Engineer: The target is TrbC, a type-F conjugative transfer pilin assembly protein from Glaesserella parasuis: MSSSVYAKEFKATEPLNLSENEMAYFVSFSIPEQQIVTLIKAAERRNIPIYLNGLVKNDMGATAKAILYLAQKYDIKGVLVDPVRFQHYGINAVPALVKKCGDKFDLVVGNVDIDYALELIRTEGDCK

The starting nanobody is: EVQLVESGGGLVQAGGSLRLSCVASGITIGDHFNAWYRQPPGNERDWVATIWGGFIDYADSVKGRFTVSRDNAKNTLYLQMNSLEPEDTATYYCWDEAAKIWGQGTLVTVSS

A model of the two together, with the target as the first chain:
Amino acid sequence: MSSSVYAKEFKATEPLNLSENEMAYFVSFSIPEQQIVTLIKAAERRNIPIYLNGLVKNDMGATAKAILYLAQKYDIKGVLVDPVRFQHYGINAVPALVKKCGDKFDLVVGNVDIDYALELIRTEGDCK
Amino acid sequence: EVQLVESGGGLVQAGGSLRLSCVASGITIGDHFNAWYRQPPGNERDWVATIWGGFIDYADSVKGRFTVSRDNAKNTLYLQMNSLEPEDTATYYCWDEAAKIWGQGTLVTVSS
Repeated sequence: MSSSVYAKEFKATEPLNLSENEMAYFVSFSIPEQQIVTLIKAAERRNIPIYLNGLVKNDMGATAKAILYLAQKYDIKGVLVDPVRFQHYGINAVPALVKKCGDKFDLVVGNVDIDYALELIRTEGDCK
Repeated sequence: EVQLVESGGGLVQAGGSLRLSCVASGITIGDHFNAWYRQPPGNERDWVATIWGGFIDYADSVKGRFTVSRDNAKNTLYLQMNSLEPEDTATYYCWDEAAKIWGQGTLVTVSS
């Protein structure tokens, strides 16, 4: 009883214990192979972590095989599955770039260049 | 509206073959992440095969007997099913990860 209540309060009242200043790039298998590779490589060059929401029916075996395929074919190494971060930032469409600063974050959604997304945050965002 | 429509199901004897089609409309599936699933009577939907660009994978139970493919000119996903067994009896569904949609399903019955 109390552990279940604590877990709900932790999720509802305290966000995940994320760093004060993180950047996160969100993709999914809804993006075609060649396009996702271009996006992932751009994020990797900037040391921005890349997160996936996983496959339908939470099939982690198939998800792992697809990630391994990308790693082997394109030398991609930094892709993680983290549906909790998708929920935390309210990610409903990909690709999406998040820049967090303290208790605030900026979100840029859409198939735009990462440098352009960062410039939008710099000129119009809260986490310049 | 975005739709996936499966066809090609039917009654076939064990050892036989069928080819299922999944025609997409309202989207271009190109190199989307697409999959075939099947739901045996009274059971949950099970993964069968995946195609995503150059990535293709199969469930162990169908490997060597089933082949997934795609014809982009017809915007159609295929599942070639050979050496069918009674255990392959199920409703077969296609899935598009980009649109997050299922087709309506096509029934395959394999008799002994």

Where does it sit?

Analyst: Across target loops at F29–P32, G54–K57 and D59, and helical residues including E33, I36, K65, A66, Y69 and L70. Numbering is sequential along each chain, not an antibody scheme. All structures and binding changes here are computational predictions, not observations. Each variant is compared with the template, the best design so far.

Engineer: Take H32I+F33V+G53I. In CDR1, H32 grazes target P32 and F33 lies against target F29 and L55; CDR2's G53 grazes target E33. Which way does binding move?

Analyst: Sharply downward, in the prediction. No reliable pose emerges, so contacts can't single out a cause.

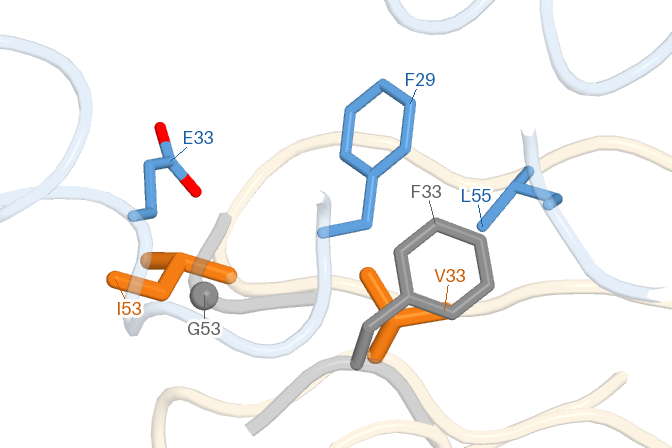
F33V and G53I near target F29, E33 and L55, with old side chains gray, new ones orange and target residues blue. Throughout, dashed lines are the polar contacts of just the one model drawn; the text follows the consensus of the predictions, so the two can differ.

Engineer: CDR2's F55 rests on target K65, A66 and Y69. Does F55R hold on as well?

Analyst: No, it is predicted to hold far less well, with no settled pose. Arginine plausibly suits this greasy patch poorly and brings positive charge near target K65.

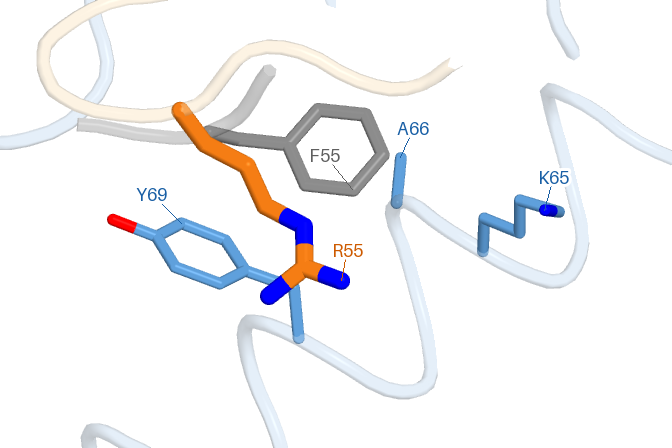
F55R beside target K65, A66 and Y69.

Engineer: Is D31K+G53S+A98V worth pursuing? D31 touches target P32, G53 skims target E33, and CDR3's A98 meets target S30.

Analyst: No, predicted binding is much worse. The placement is uncertain, leaving the mutations' effects unresolved.

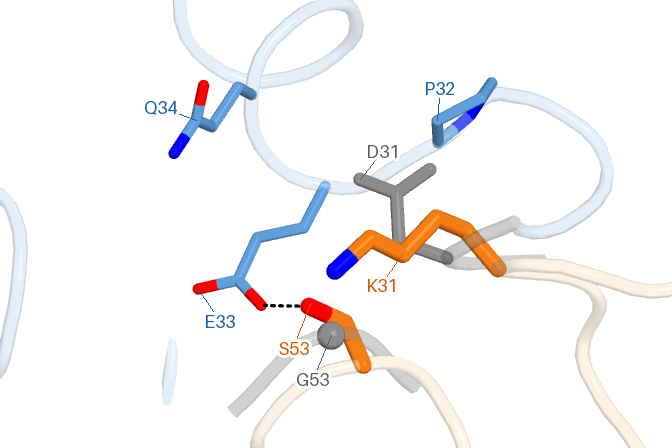
D31K and G53S near target P32, E33 and Q34.

Engineer: What's the verdict on F55Y+E97P+A98H? F55 covers the target's helical patch, E97 touches target F29 and S30, and A98 touches that serine too.

Analyst: Unfavourable, with far weaker modelled binding and no dependable pose. Proline might distort CDR3, but nothing isolates it.

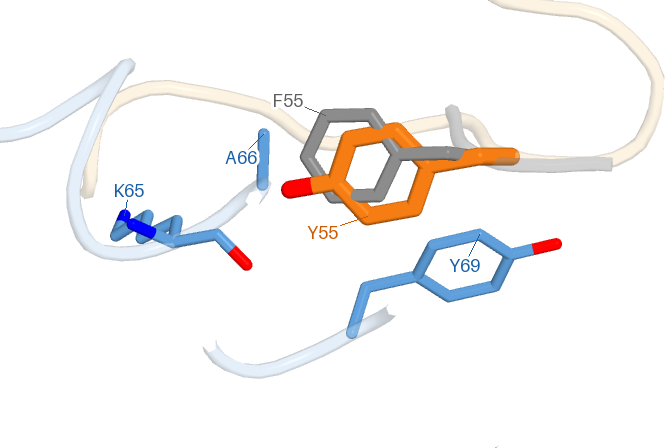
F55Y beside target K65, A66 and Y69.

Engineer: G53E adds a side chain where glycine only brushes target E33. Up or down?

Analyst: Upward: predicted binding improves, and this becomes the template. E53 rests against target E33, hydrogen-bonds to it through its own backbone, and bonds to the target backbone at E33 and Q34. Binder F33 also reaches target A66, and binder G54's backbone bonds to target Y69. These gains apparently outweigh having two glutamates close together.

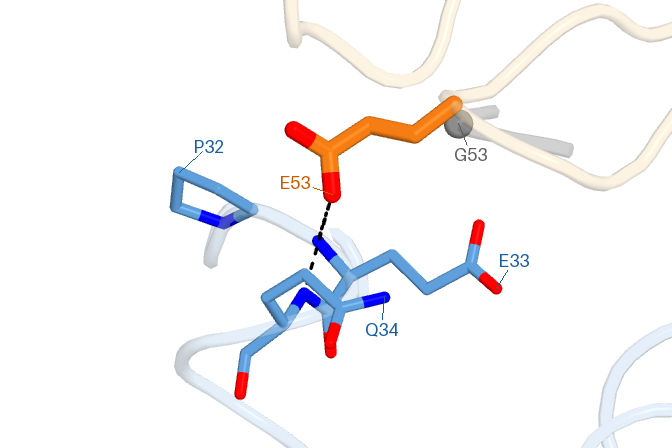
G53E near target P32, E33 and Q34.

Engineer: Does H32G+W52F+E53S keep its grip? H32 has no steady contact, and E53 makes those new bonds. CDR2's W52 nestles among target F29, P32, E33, I36 and L70, hydrogen-bonding to target I31's backbone.

Analyst: No, the predicted grip is far weaker, without a trustworthy pose. Phenylalanine lacks tryptophan's ring NH and some bulk, which may contribute.

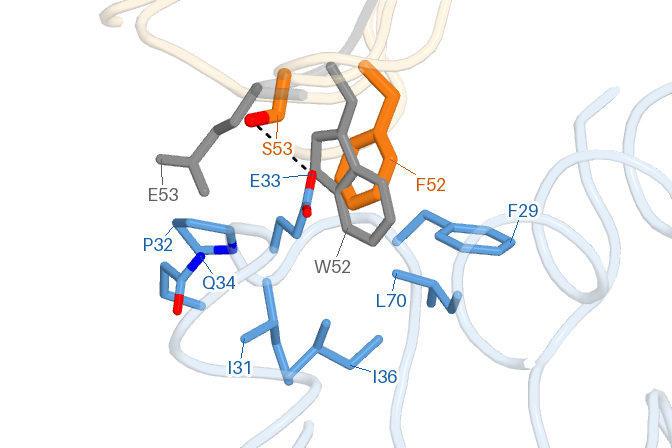
W52F and E53S amid target F29, I31, P32, E33, Q34, I36 and L70.

Engineer: W52F+E53S+D57T alters the same two anchors plus D57, which forms a salt bridge with target K65. Worth pursuing?

Analyst: No, it is expected to bind much worse, and its position is again unclear. The shared pair is suspect, though threonine also forfeits the charge pairing.

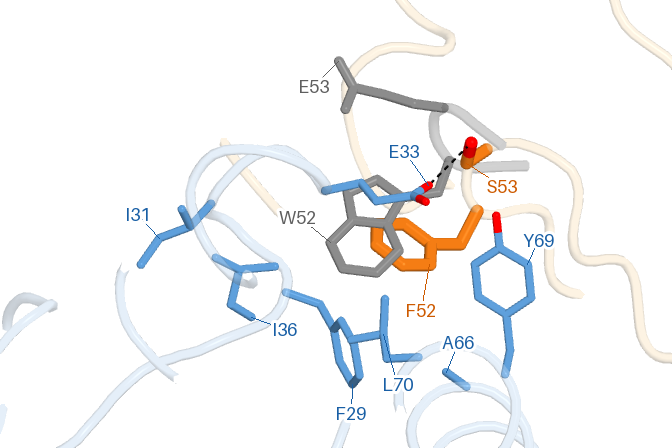
W52F and E53S near target F29, I31, E33, I36, Y69 and L70.

Engineer: And the verdict on F55R+Y58F+E97S? F55 sits on the helical patch, Y58's backbone bonds to target K65, and E97 now touches target F29, S30 and L55.

Analyst: Unfavourable: computed binding weakens, and the nanobody sits differently. R55 meets target M60, S97 meets target L80, and F58 has no steady partner. Arginine again seems ill suited to the original patch.

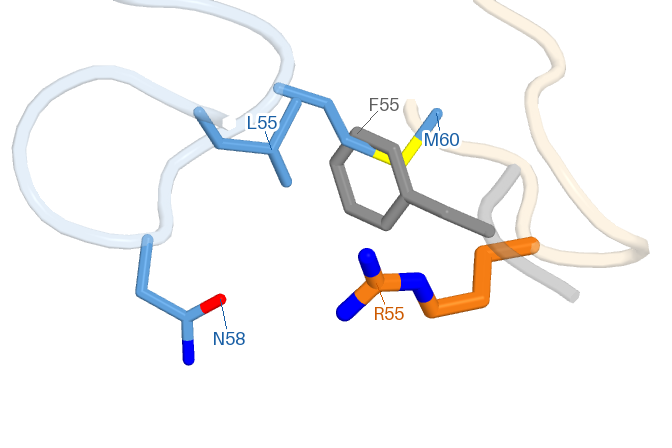
F55R near target L55, N58 and M60, with the old binder laid onto the new pose.

Engineer: Which direction for D31E+F55H+Y58K? The old residues contact target P32, the helical patch and target K65, respectively.

Analyst: Steeply downward in the model, with no credible pose. Histidine is more polar than phenylalanine, and lysine could repel target K65, but neither is tested alone.

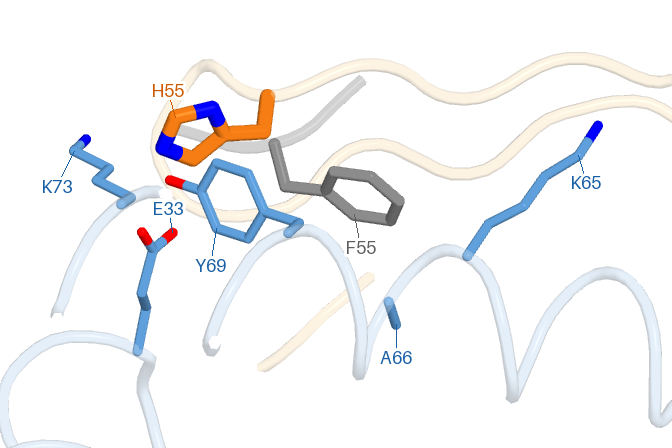
F55H near target K65, A66 and Y69, with the variant laid onto the earlier pose.

Engineer: E53 bonds to the target backbone at E33 and Q34. Does E53N hold on as well?

Analyst: No, far less well by prediction. N53 keeps its own backbone bond and contact with target E33, but loses those side-chain bonds. Binder W52 trades target P32 for Y69, while binder F33 and Y37 lose target L55 and V56, respectively. Asparagine may disturb the fit without glutamate's compensating bonds.

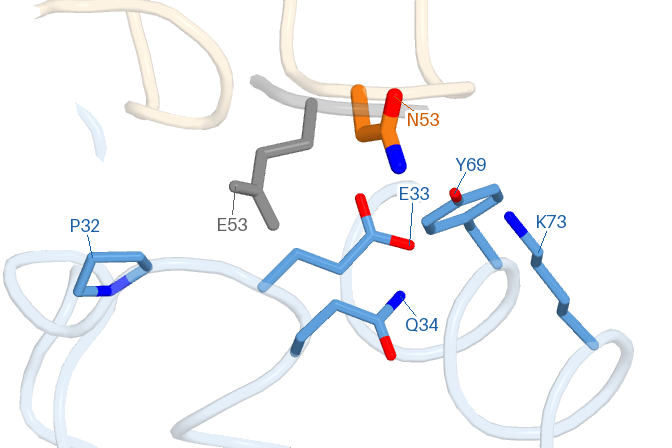
E53N near target P32, E33, Q34 and Y69.

Engineer: Is E97M worth pursuing, given that E97 lies against target F29, S30 and L55?

Analyst: No, modelled binding is much worse. Methionine keeps the same neighbours, so local contacts don't explain it. Binder E53 loses its hydrogen bonds with target E33, hinting at an indirect effect.

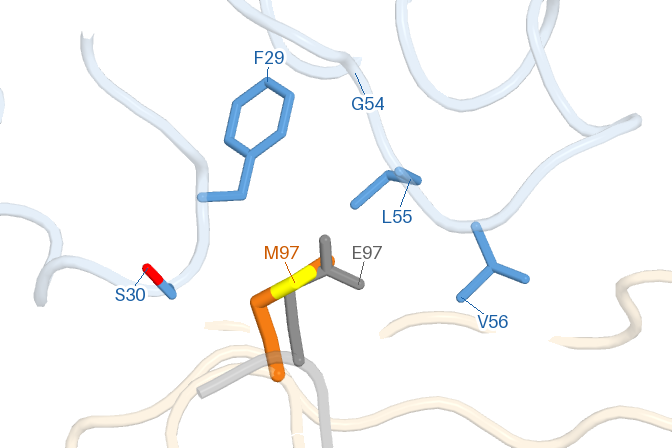
E97M beside target F29, S30 and L55.

Engineer: What about F33V+W52H+W95T? F33 touches target F29, L55 and A66, W52 fills its hydrophobic niche, and CDR3's W95 covers target V56.

Analyst: Unfavourable, with much weaker predicted binding and no clear placement. Shrinking three aromatics probably sacrifices too much nonpolar surface.

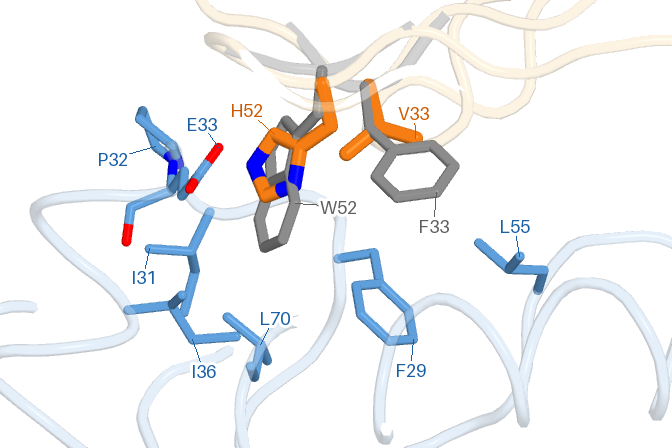
W52H and F33V near target F29, I36, L55 and L70, with the variant laid onto the earlier pose.

Engineer: F33W+F55D changes the ring against target F29, L55 and A66, and the ring on the helical patch. Up or down?

Analyst: Far down, the model predicts, and no pose is convincing. Tryptophan may crowd its site, or aspartate may be costly to bury.

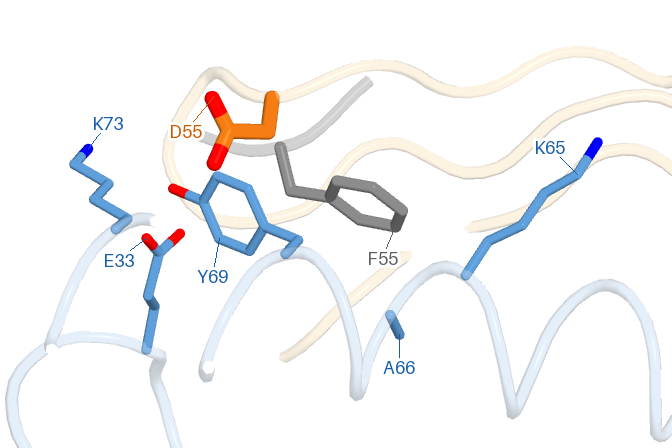
F55D near target K65, A66 and Y69, with the variant laid onto the earlier pose.

Engineer: Does F33Q+W95F hold as well? F33 has those same partners, and W95 rests on target V56.

Analyst: No, its computed hold is much weaker. F95 still touches target V56. Q33 contacts target F29, adding a backbone-to-backbone bond, but loses target L55 and A66. Lost hydrophobic contact is a plausible cause, though the mutations aren't separated.

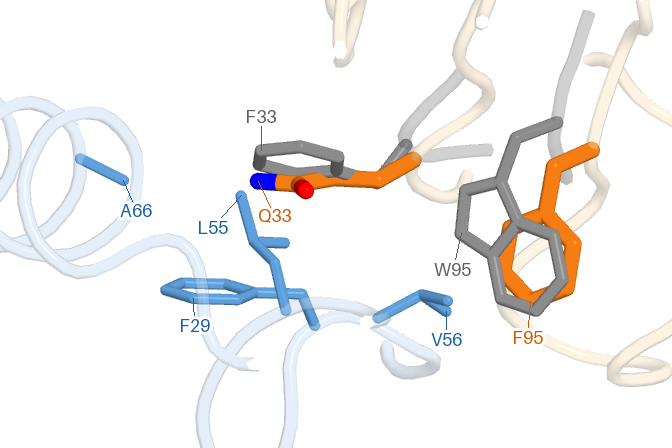
F33Q and W95F near target F29, L55, V56 and A66.

Engineer: Is E53G+F55L+Y58D worth pursuing? E53 bonds to target E33 and Q34, F55 covers the helical patch, and Y58's backbone bonds to target K65.

Analyst: Yes, it is predicted to bind better and becomes the template. Binder L55 fits against target A66 and Y69, its backbone bonding to the tyrosine. G53 and D58 only skim target E33 and K65, respectively. Framework W47 gains target G61, while binder F33 loses target A66 and binder G54 loses target Y69. Leucine may preserve the greasy contact while letting CDR2 resettle, but the credit belongs to the combination.

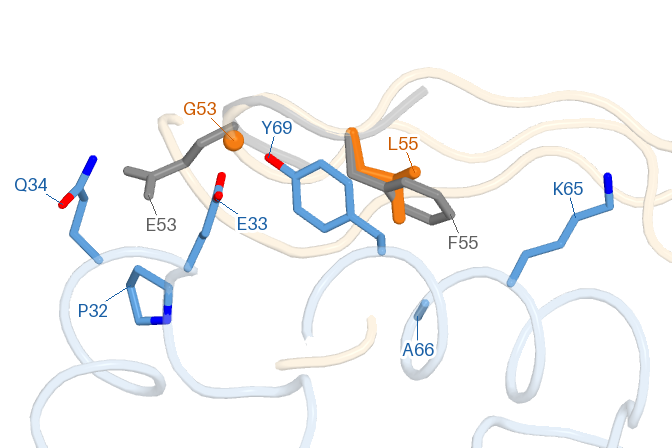
F55L and E53G near target E33, Q34, K65, A66 and Y69.

Engineer: What's the verdict on F33L+N34L? F33 touches target F29 and L55; N34, also in CDR1, has no steady contact.

Analyst: Favourable: predicted binding improves, and both mutations are kept. L33 retains the same partners, and L34 makes no lasting contact. Framework Y37 gains target K57, while W47 loses target G61. The contacts don't clearly explain the gain.

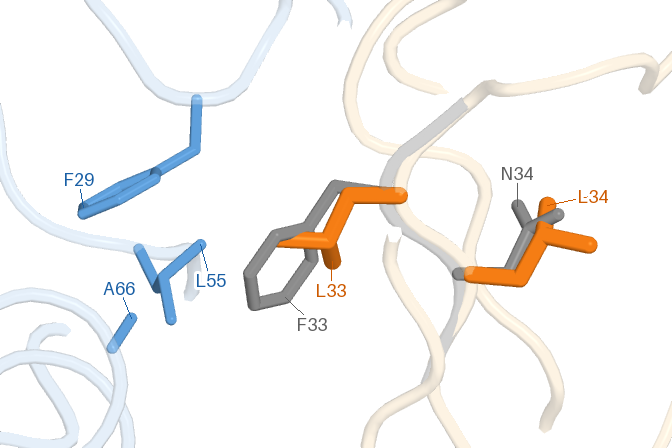
F33L and N34L near target F29, L55 and A66.

Engineer: Which design is best overall?

Analyst: That one, carrying F33L+N34L+F55L+Y58D, with glycine restored at 53. Its predicted binding is far better than the start's, and its modelled interface is confident: EVQLVESGGGLVQAGGSLRLSCVASGITIGDHLLAWYRQPPGNERDWVATIWGGLIDDADSVKGRFTVSRDNAKNTLYLQMNSLEPEDTATYYCWDEAAKIWGQGTLVTVSS

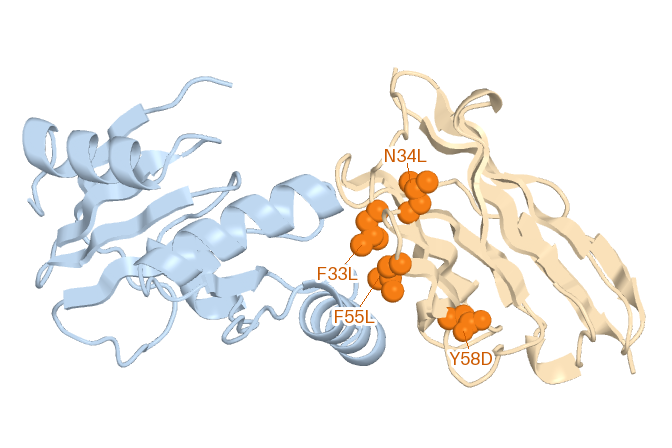
The final complex, with the target pale blue, the binder pale orange and side chains differing from the start as orange spheres.

Engineer: So what does this target want?

Analyst: The predictions favour a hydrophobic core: binder W52 among target F29, I36 and L70, leucine at 33 against target F29 and L55, and leucine at 55 against target A66 and Y69. Binder Y37, W95 and W102 cover target V56. Around the edge, binder D57 and D60 form salt bridges with target K65, and binder D58's backbone bonds to it in the final model.

They favour glycine or glutamate at binder position 53 and keeping glutamate at 97, while disfavouring E53N, E97M and F55R. Replacing W52, or putting valine, glutamine or tryptophan at 33 or other polar residues at 55, also looks risky, though that evidence comes only from combined mutations.